Substitutions in a minibinder designed against catabolic 3-dehydroquinase 1

The target was catabolic 3-dehydroquinase 1.

Target sequence: MGKSILLINGPNLNLLGTREPQIYGSTTLADVEASCKAHAESLGATLATFQSNHEGAIIDRIQAARGNVDGIVINPGAFTHTSVAIRDALLGVGIPFIELHVSNVHAREPWRHHSYFSDKAAGIIVGLGVYGYKVAVEHVALNFKERAIL

Starting binder sequence: GYVIEIDSEDNESFRYDPKSDYKAPFIITADEEDDDKHHKHHKHHKHGKHGKHGKHWDFRVPVYFNSDDPEQRAMPLRLAKTAAAFAKEEAASR

Predicted complex (target, then binder):
């Protein structure tokens, strides 16, 4: 029913809440995923989640979403700066996506050079901490179009 | 590009920033002025903040976008309001 959303977290995001909590807080990835699922449901959408340290697994998950997902929220982690392959997977399935980062690693203006996703993303959210996830999910739930009919 | 910004007191502002030329339809970035609040939070004297600088407890949520289409402006504004609401939750929790 409603929109189907896929949240993808790249390498090392499984450590969220357990490393550098004085910088990133104590909210774990599981906490984020549960919170975002509940928030999507409150908006009439559904959320599937996926995290991997493996580039190929992320590519395979994106391909499996083809025709079944209206929007992707992706925090690519370090793959932001290296993965043409994930970029090509996103473009290949034709699903609009939001690029997300917990911290504002782009404050010094290198993001145009560093990201293989930002020139094709439907939007970019950085530096809001873990609450950026809910902002991204809400945006997809309310503003992305259902993909399959047109 | 254009910027719509909501601050911690729900003040809205709209401006053009010639230095921003992002390719994506919108970008939300945290203001860099908030980078060093970590050290100031140890001060335990945070009570007088918004009278003094406002920067210690205040936040700003700028949403950058590159469209002058009136229909495209409403979405960045709603985004800014949503992000500001979540930022208020973050400030209250800490």
């Amino acid at each position: 029913m409603g929109k189907s959303i896929l949240l993808i977290n790249g390498p090392n995001l499984n450590l969220l809440g357990t490393r550098e909590p004085q910088i990133y807080g104590s909210t774990t990835l599981a906490d984020v995923e549960a919170s975002c699922k509940a928030h999507a449901e409150s908006l009439g959408a559904t959320l599937a989640t996926f995290q991997s340290n493996h580039e190929g697994a992320i590519i395979d998950r994106i391909q499996a979403a083809r025709g079944n997902v209206d929007g992707i929220v992706i925090n690519p982690g370090a793959f932001t700066h290296t993965s043409v392959a994930i970029r090509d997977a996103l473009l290949g399935v034709g699903i609009p996506f939001i690029e997300l980062h917990v911290s504002n690693v782009h404050a010094r203006e290198p993001w145009r050079h560093h990201s293989y996703f930002s020139d094709k993303a439907a939007g970019i959210i950085v530096g809001l901490g873990v609450y950026g996830y809910k902002v991204a999910v809400e945006h997809v739930a309310l503003n992305f179009k259902e993909r399959a009919i047109l | 590009g254009y910027v719509i910004e909501i601050d911690s007191e729900d003040n809205e502002s709209f401006r053009y920033d010639p230095k921003s030329d992002y390719k994506a339809p919108f970008i939300i970035t945290a203001d860099e002025e908030d980078d060093d609040k970590h050290h100031k939070h140890h001060k335990h004297h945070k009570h007088g903040k918004h009278g003094k600088h406002g920067k210690h407890w205040d936040f700003r949520v700028p949403v950058y976008f590159n469209s002058d289409d009136p229909e495209q402006r409403a979405m960045p504004l709603r985004l800014a309001k949503t992000a500001a609401a979540f930022a208020k939750e973050e400030a209250a929790s800490r």

Every structure and effect on binding reported here was a prediction from a modelled interface, not a measurement.

The first variant combined p.Pro25Met with p.Glu90Val, and predicted binding was greatly reduced relative to the parent sequence (the best design so far, here the starting binder). Binder Pro25, in a loop, had rested against target Ala122, and the helical Glu90 against target Tyr131. The variant could not be placed reliably on the target, and neither substitution could be singled out as the cause.

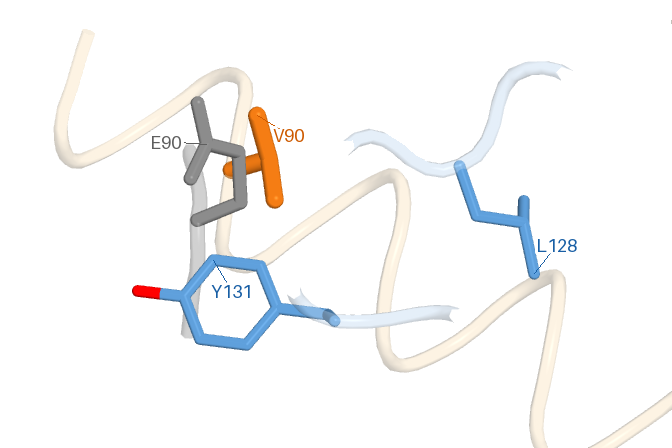
The p.Glu90Val substitution overlaid on the parent pose near target Leu128 and Tyr131, with the old side chain gray, the new one orange and target residues blue. These views use one predicted model apiece and draw its polar contacts as dashes; some don't hold up in repeat predictions, and the text doesn't count them.

Together, p.Thr29Val and p.Ala30Glu were predicted to weaken binding. In this binder loop, Thr29 had only grazed target Asn104 and Val126, while Ala30 had touched Gly127 and hydrogen-bonded through its backbone to Asn104 and Val126. No dependable pose emerged, although a charge near the target's nonpolar Leu128 may have been unfavorable.

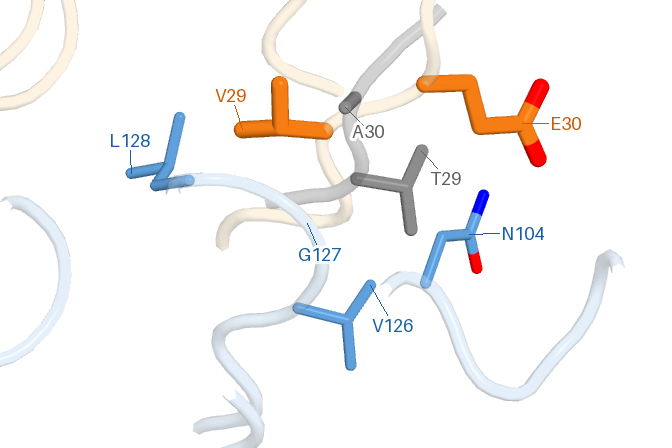
The p.Ala30Glu and p.Thr29Val substitutions beside target Asn104, Val126, Gly127 and Leu128.

With p.Ile27Leu, predicted binding was essentially unchanged. Both isomers packed against target Ile124 from the binder's third strand, suggesting that the exact branching mattered little. The parent sequence was retained.

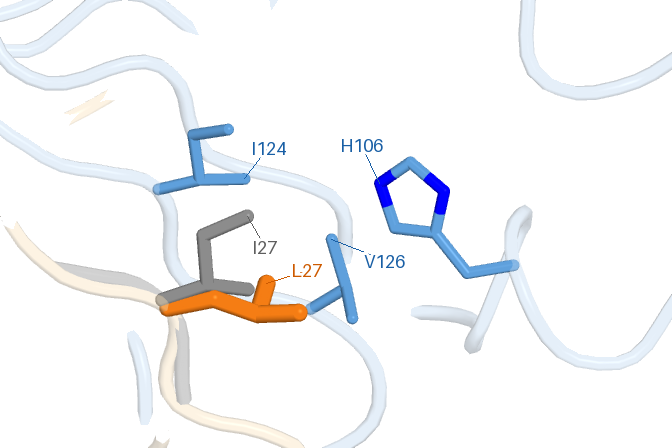
The p.Ile27Leu substitution with target His106, Ile124 and Val126.

Pairing p.Phe26Ser with p.Glu90Arg sharply reduced predicted binding. Binder Phe26 had lain among target Ile98, Gly123, Ile125 and His139, with its backbone hydrogen-bonded to Ile124. A small, polar serine would leave that largely hydrophobic site unfilled, but the pose was uncertain, and the charge reversal beside target Tyr131 could also have contributed.

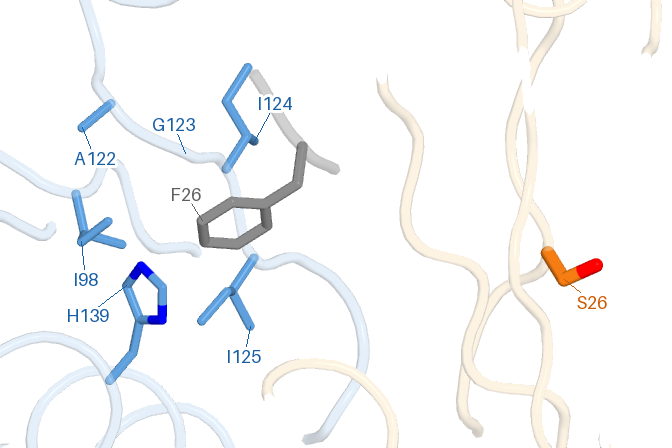
The p.Phe26Ser substitution overlaid on the parent pose among target Ile98, Gly123, Ile125 and His139.

On its own, p.Pro25Ile was predicted to weaken binding, and the complex was no longer modelled with confidence. Proline restricts the backbone, so beyond touching target Ala122 it may have held the binder's loop in shape just ahead of the strand. This would also fit the earlier variant with methionine here.

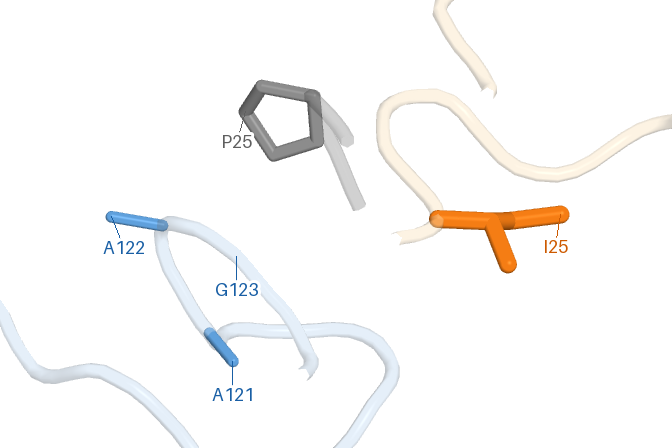
The p.Pro25Ile substitution overlaid on the parent pose beside target Ala121, Ala122 and Gly123.

Predicted binding fell steeply with p.Phe86Glu. From the binder's third helix, Phe86 had packed against target His39, Tyr131, Lys134 and Val135. No reliable pose remained, plausibly because glutamate removed a broad nonpolar surface and brought a negative charge near target Glu138.

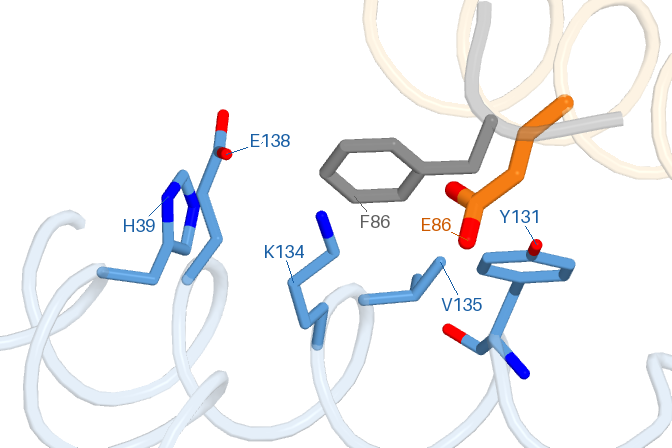
The p.Phe86Glu substitution overlaid on the parent pose among target His39, Tyr131, Lys134, Val135 and Glu138.

A variant carrying p.Phe26Val and p.Ile28Met had reduced predicted binding. Both positions had paired the binder's strand with the target backbone, and Ile28 had also packed against target Ile125 and Leu128. Valine may have been too small to replace the ring, or methionine too flexible, but the uncertain pose could not distinguish these explanations.

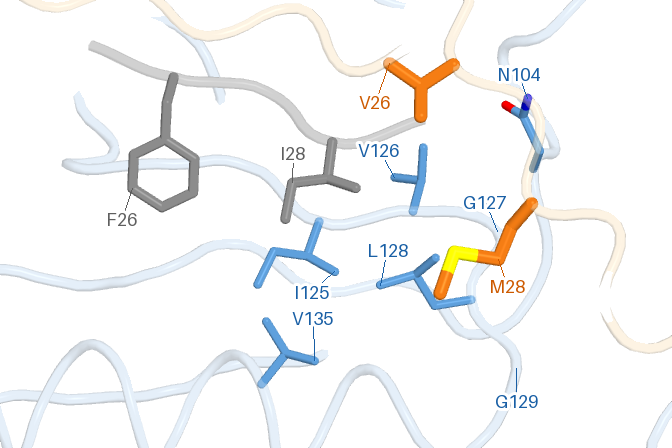
The p.Phe26Val and p.Ile28Met variant overlaid on the parent pose near target Ile125, Val126, Leu128 and Val135.

The substitution p.Ala83Asn was predicted to weaken binding severely. Alanine had brought the binder's helix close against target Val135. The variant had no convincing placement, and the likely explanation was that a larger, polar amide did not suit this tight hydrophobic space.

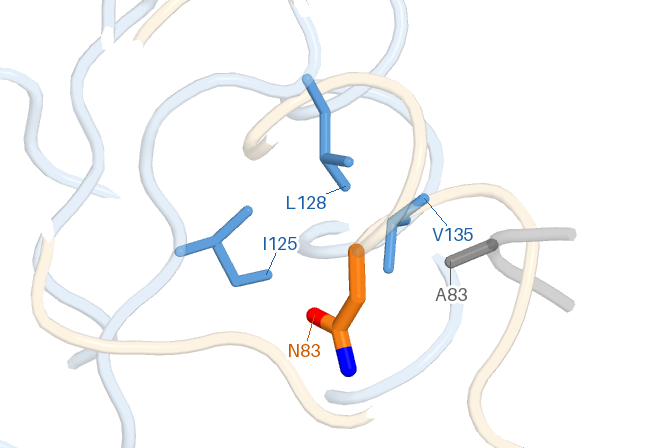
The p.Ala83Asn substitution overlaid on the parent pose near target Ile125, Leu128 and Val135.

Introducing p.Ala24Ile with p.Phe86Trp left predicted binding about the same. Binder Ile24 kept alanine's contact with target Ile124 and added Ser118, while Trp86 retained target His39, Tyr131 and Lys134 but lost Val135. Binder Ala30 also lost its hydrogen bond to target Val126 and its contact with Gly127. Gains and losses may have cancelled, and neither substitution was kept.

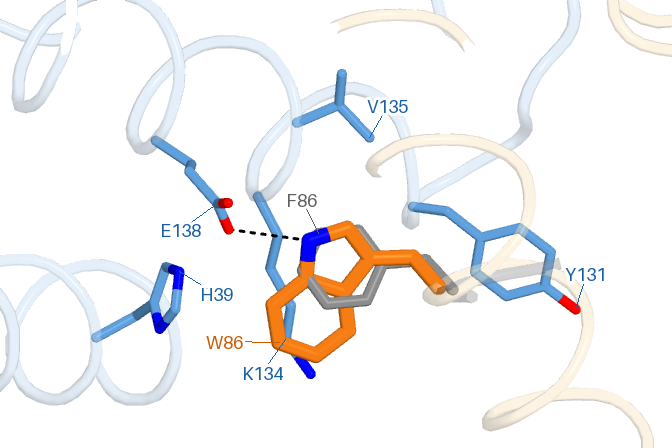
The p.Phe86Trp substitution among target His39, Tyr131, Lys134, Val135 and Glu138.

With p.Ala30Phe, predicted binding was greatly improved. Alanine's backbone hydrogen bonds to target Asn104 and Val126 and its contact with Gly127 gave way to packing of the new ring against Leu128, and binder Leu79 gained contact with target Val135. Covering the leucine's nonpolar surface apparently outweighed the lost bonds. This variant became the parent sequence.

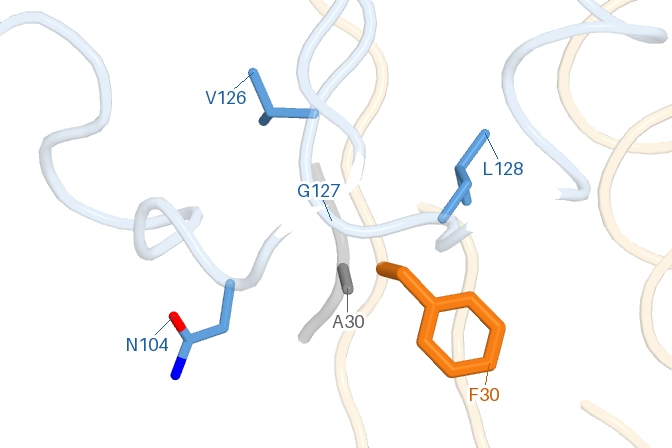
The p.Ala30Phe substitution beside target Asn104, Val126, Gly127 and Leu128.

Adding p.Ile28Leu and p.Glu90Met was predicted to strengthen binding. Binder Leu28 preserved the backbone bonds to target Ile124 and Val126 and the packing against Ile125 and Leu128. Met90 touched target Tyr131, as glutamate had, and also reached Leu128. Elsewhere, binder Ala83 gained target Val135 and binder Glu89 gained Tyr131, while binder Phe86 and Ala87 lost target His39 and Tyr131, respectively. A flexible, nonpolar methionine plausibly suited this patch, but its effect was not isolated. Both substitutions were carried forward.

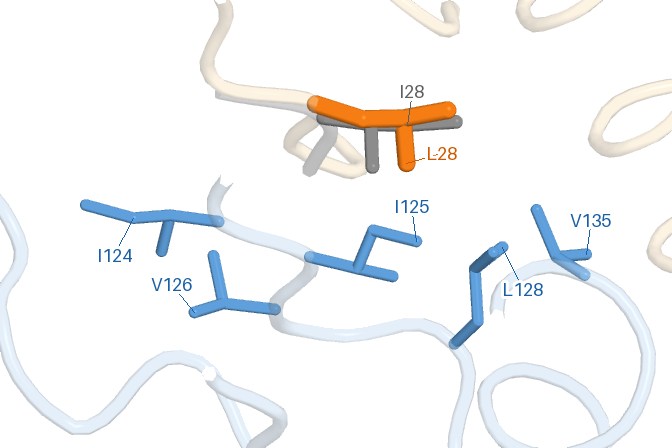
The p.Ile28Leu substitution with target Ile124, Ile125, Val126, Leu128 and Val135.

For p.Leu79Trp, predicted binding was much reduced. The helical leucine had only brushed target Val135 and His139, whereas tryptophan packed against Ile98, Ile125 and His139 and hydrogen-bonded to the histidine. Binder Thr82 gained target Val135, but binder Phe26 lost target Ile98. Despite its richer contacts, the indole appeared to compete for the site that Phe26 already filled.

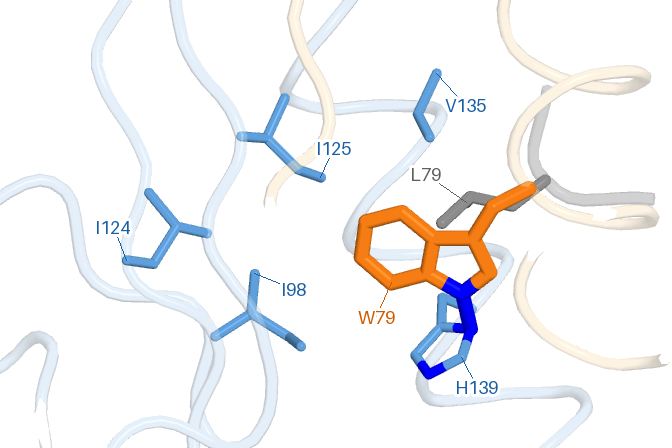
The p.Leu79Trp substitution among target Ile98, Ile125, Val135 and His139.

The combination of p.Ala24Thr and p.Phe86Met made no appreciable difference to predicted binding. Binder Thr24 still touched target Ile124, adding contact with Gly123 and a hydrogen bond to the Ser118 backbone. Met86 reproduced phenylalanine's packing against target Tyr131, Lys134 and Val135. The added bond brought no evident benefit, and the parent sequence stood.

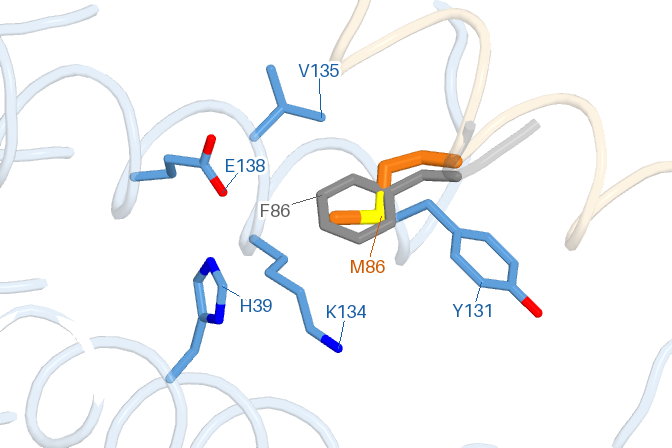
The p.Phe86Met substitution near target Tyr131, Lys134 and Val135.

Predicted binding was improved by p.Ile27Val together with p.Pro76Met. The shorter binder Val27 kept target Ile124 but lost Trp111. Met76 grazed target His139, where proline had made no lasting contact, and binder Lys23 gained target Asp119. These small shifts did not clearly explain the result, although valine favors strands and removing a proline can steady a helix. Both substitutions entered the parent sequence.

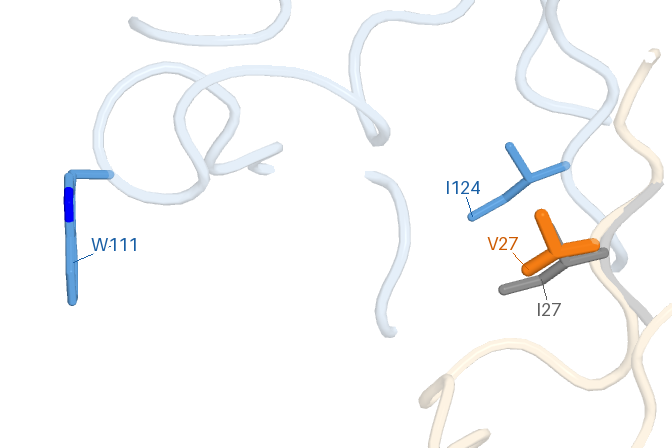
The p.Ile27Val substitution beside target Trp111 and Ile124.

Tested alone, p.Phe86Met left predicted binding unchanged and was not adopted. Methionine again covered target Tyr131, Lys134 and Val135 as phenylalanine did. Set against the glutamate variant, this suggested that the position needed nonpolar bulk but not necessarily an aromatic ring.

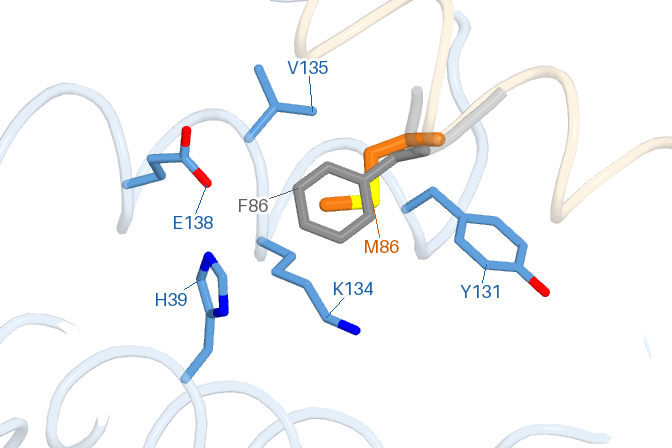
The p.Phe86Met substitution among target His39, Tyr131, Lys134, Val135 and Glu138.

Predicted binding stayed level with p.Lys23Pro. In this binder loop, proline kept lysine's contact with target Asp119 and added Ser118, so a positive charge beside the aspartate seemed dispensable. The parent sequence kept its lysine.

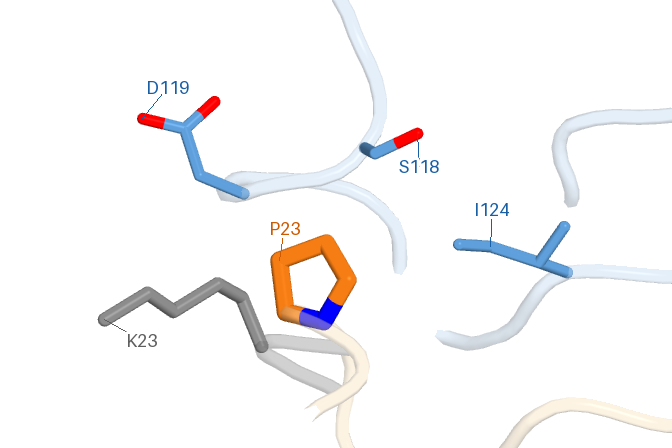
The p.Lys23Pro substitution near target Ser118, Asp119 and Ile124.

Combining p.Ala83Leu with p.Phe86Trp was predicted to weaken binding greatly. Binder Leu83 met target Leu128 instead of Val135, and Trp86 held only Tyr131, losing Lys134 and Val135. Binder Phe26 and Phe30 lost target Ile125 and Gly127, respectively, and binder Thr82 lost its hydrogen bond to target Glu138. The added bulk probably displaced the helix. Tryptophan had been tolerated in an earlier variant, which pointed toward Leu83 or the pairing without settling the question.

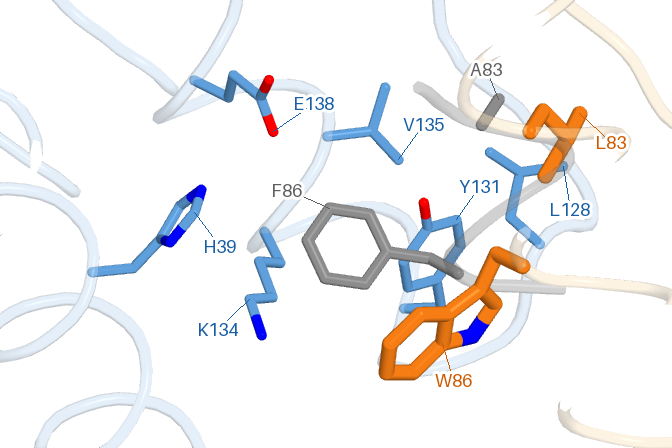
The p.Phe86Trp and p.Ala83Leu substitutions near target Leu128, Tyr131, Lys134, Val135 and Glu138.

The best design carried p.Ile27Val, p.Ile28Leu, p.Ala30Phe, p.Pro76Met and p.Glu90Met. Its interface was modelled with confidence, and predicted binding was greatly improved over the starting binder.

Final binder sequence: GYVIEIDSEDNESFRYDPKSDYKAPFVLTFDEEDDDKHHKHHKHHKHGKHGKHGKHWDFRVPVYFNSDDPEQRAMMLRLAKTAAAFAKEMAASR

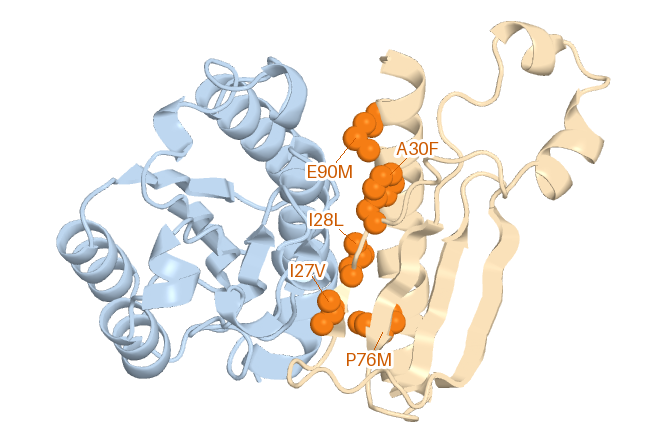
The final complex, with the target pale blue, the binder pale orange and side chains differing from the start as orange spheres.

Overall, the predictions favored a binder strand paired with the backbone of target Ile124 and Val126, flanked by nonpolar side chains. These were proline at position 25, phenylalanine at 26 against target Ile98, Ile125 and His139, aliphatic residues at 27 and 28, and phenylalanine at 30 over target Leu128, the clearest single gain. On the binder's helix, they favored leucine over tryptophan at 79, a small alanine at 83 against target Val135, and phenylalanine or methionine at 86 across target Tyr131, Lys134 and Val135. Methionine at 90, beside Tyr131, helped at least as part of a pair. Binder Arg78 and Thr82 supplied hydrogen bonds to target Asn143 and Glu138, though neither was varied, while positions 23 and 24 appeared tolerant. The predictions argued against replacing Pro25, shrinking Phe26, placing a negative charge at 86, or crowding the helix with larger side chains at 79 and 83.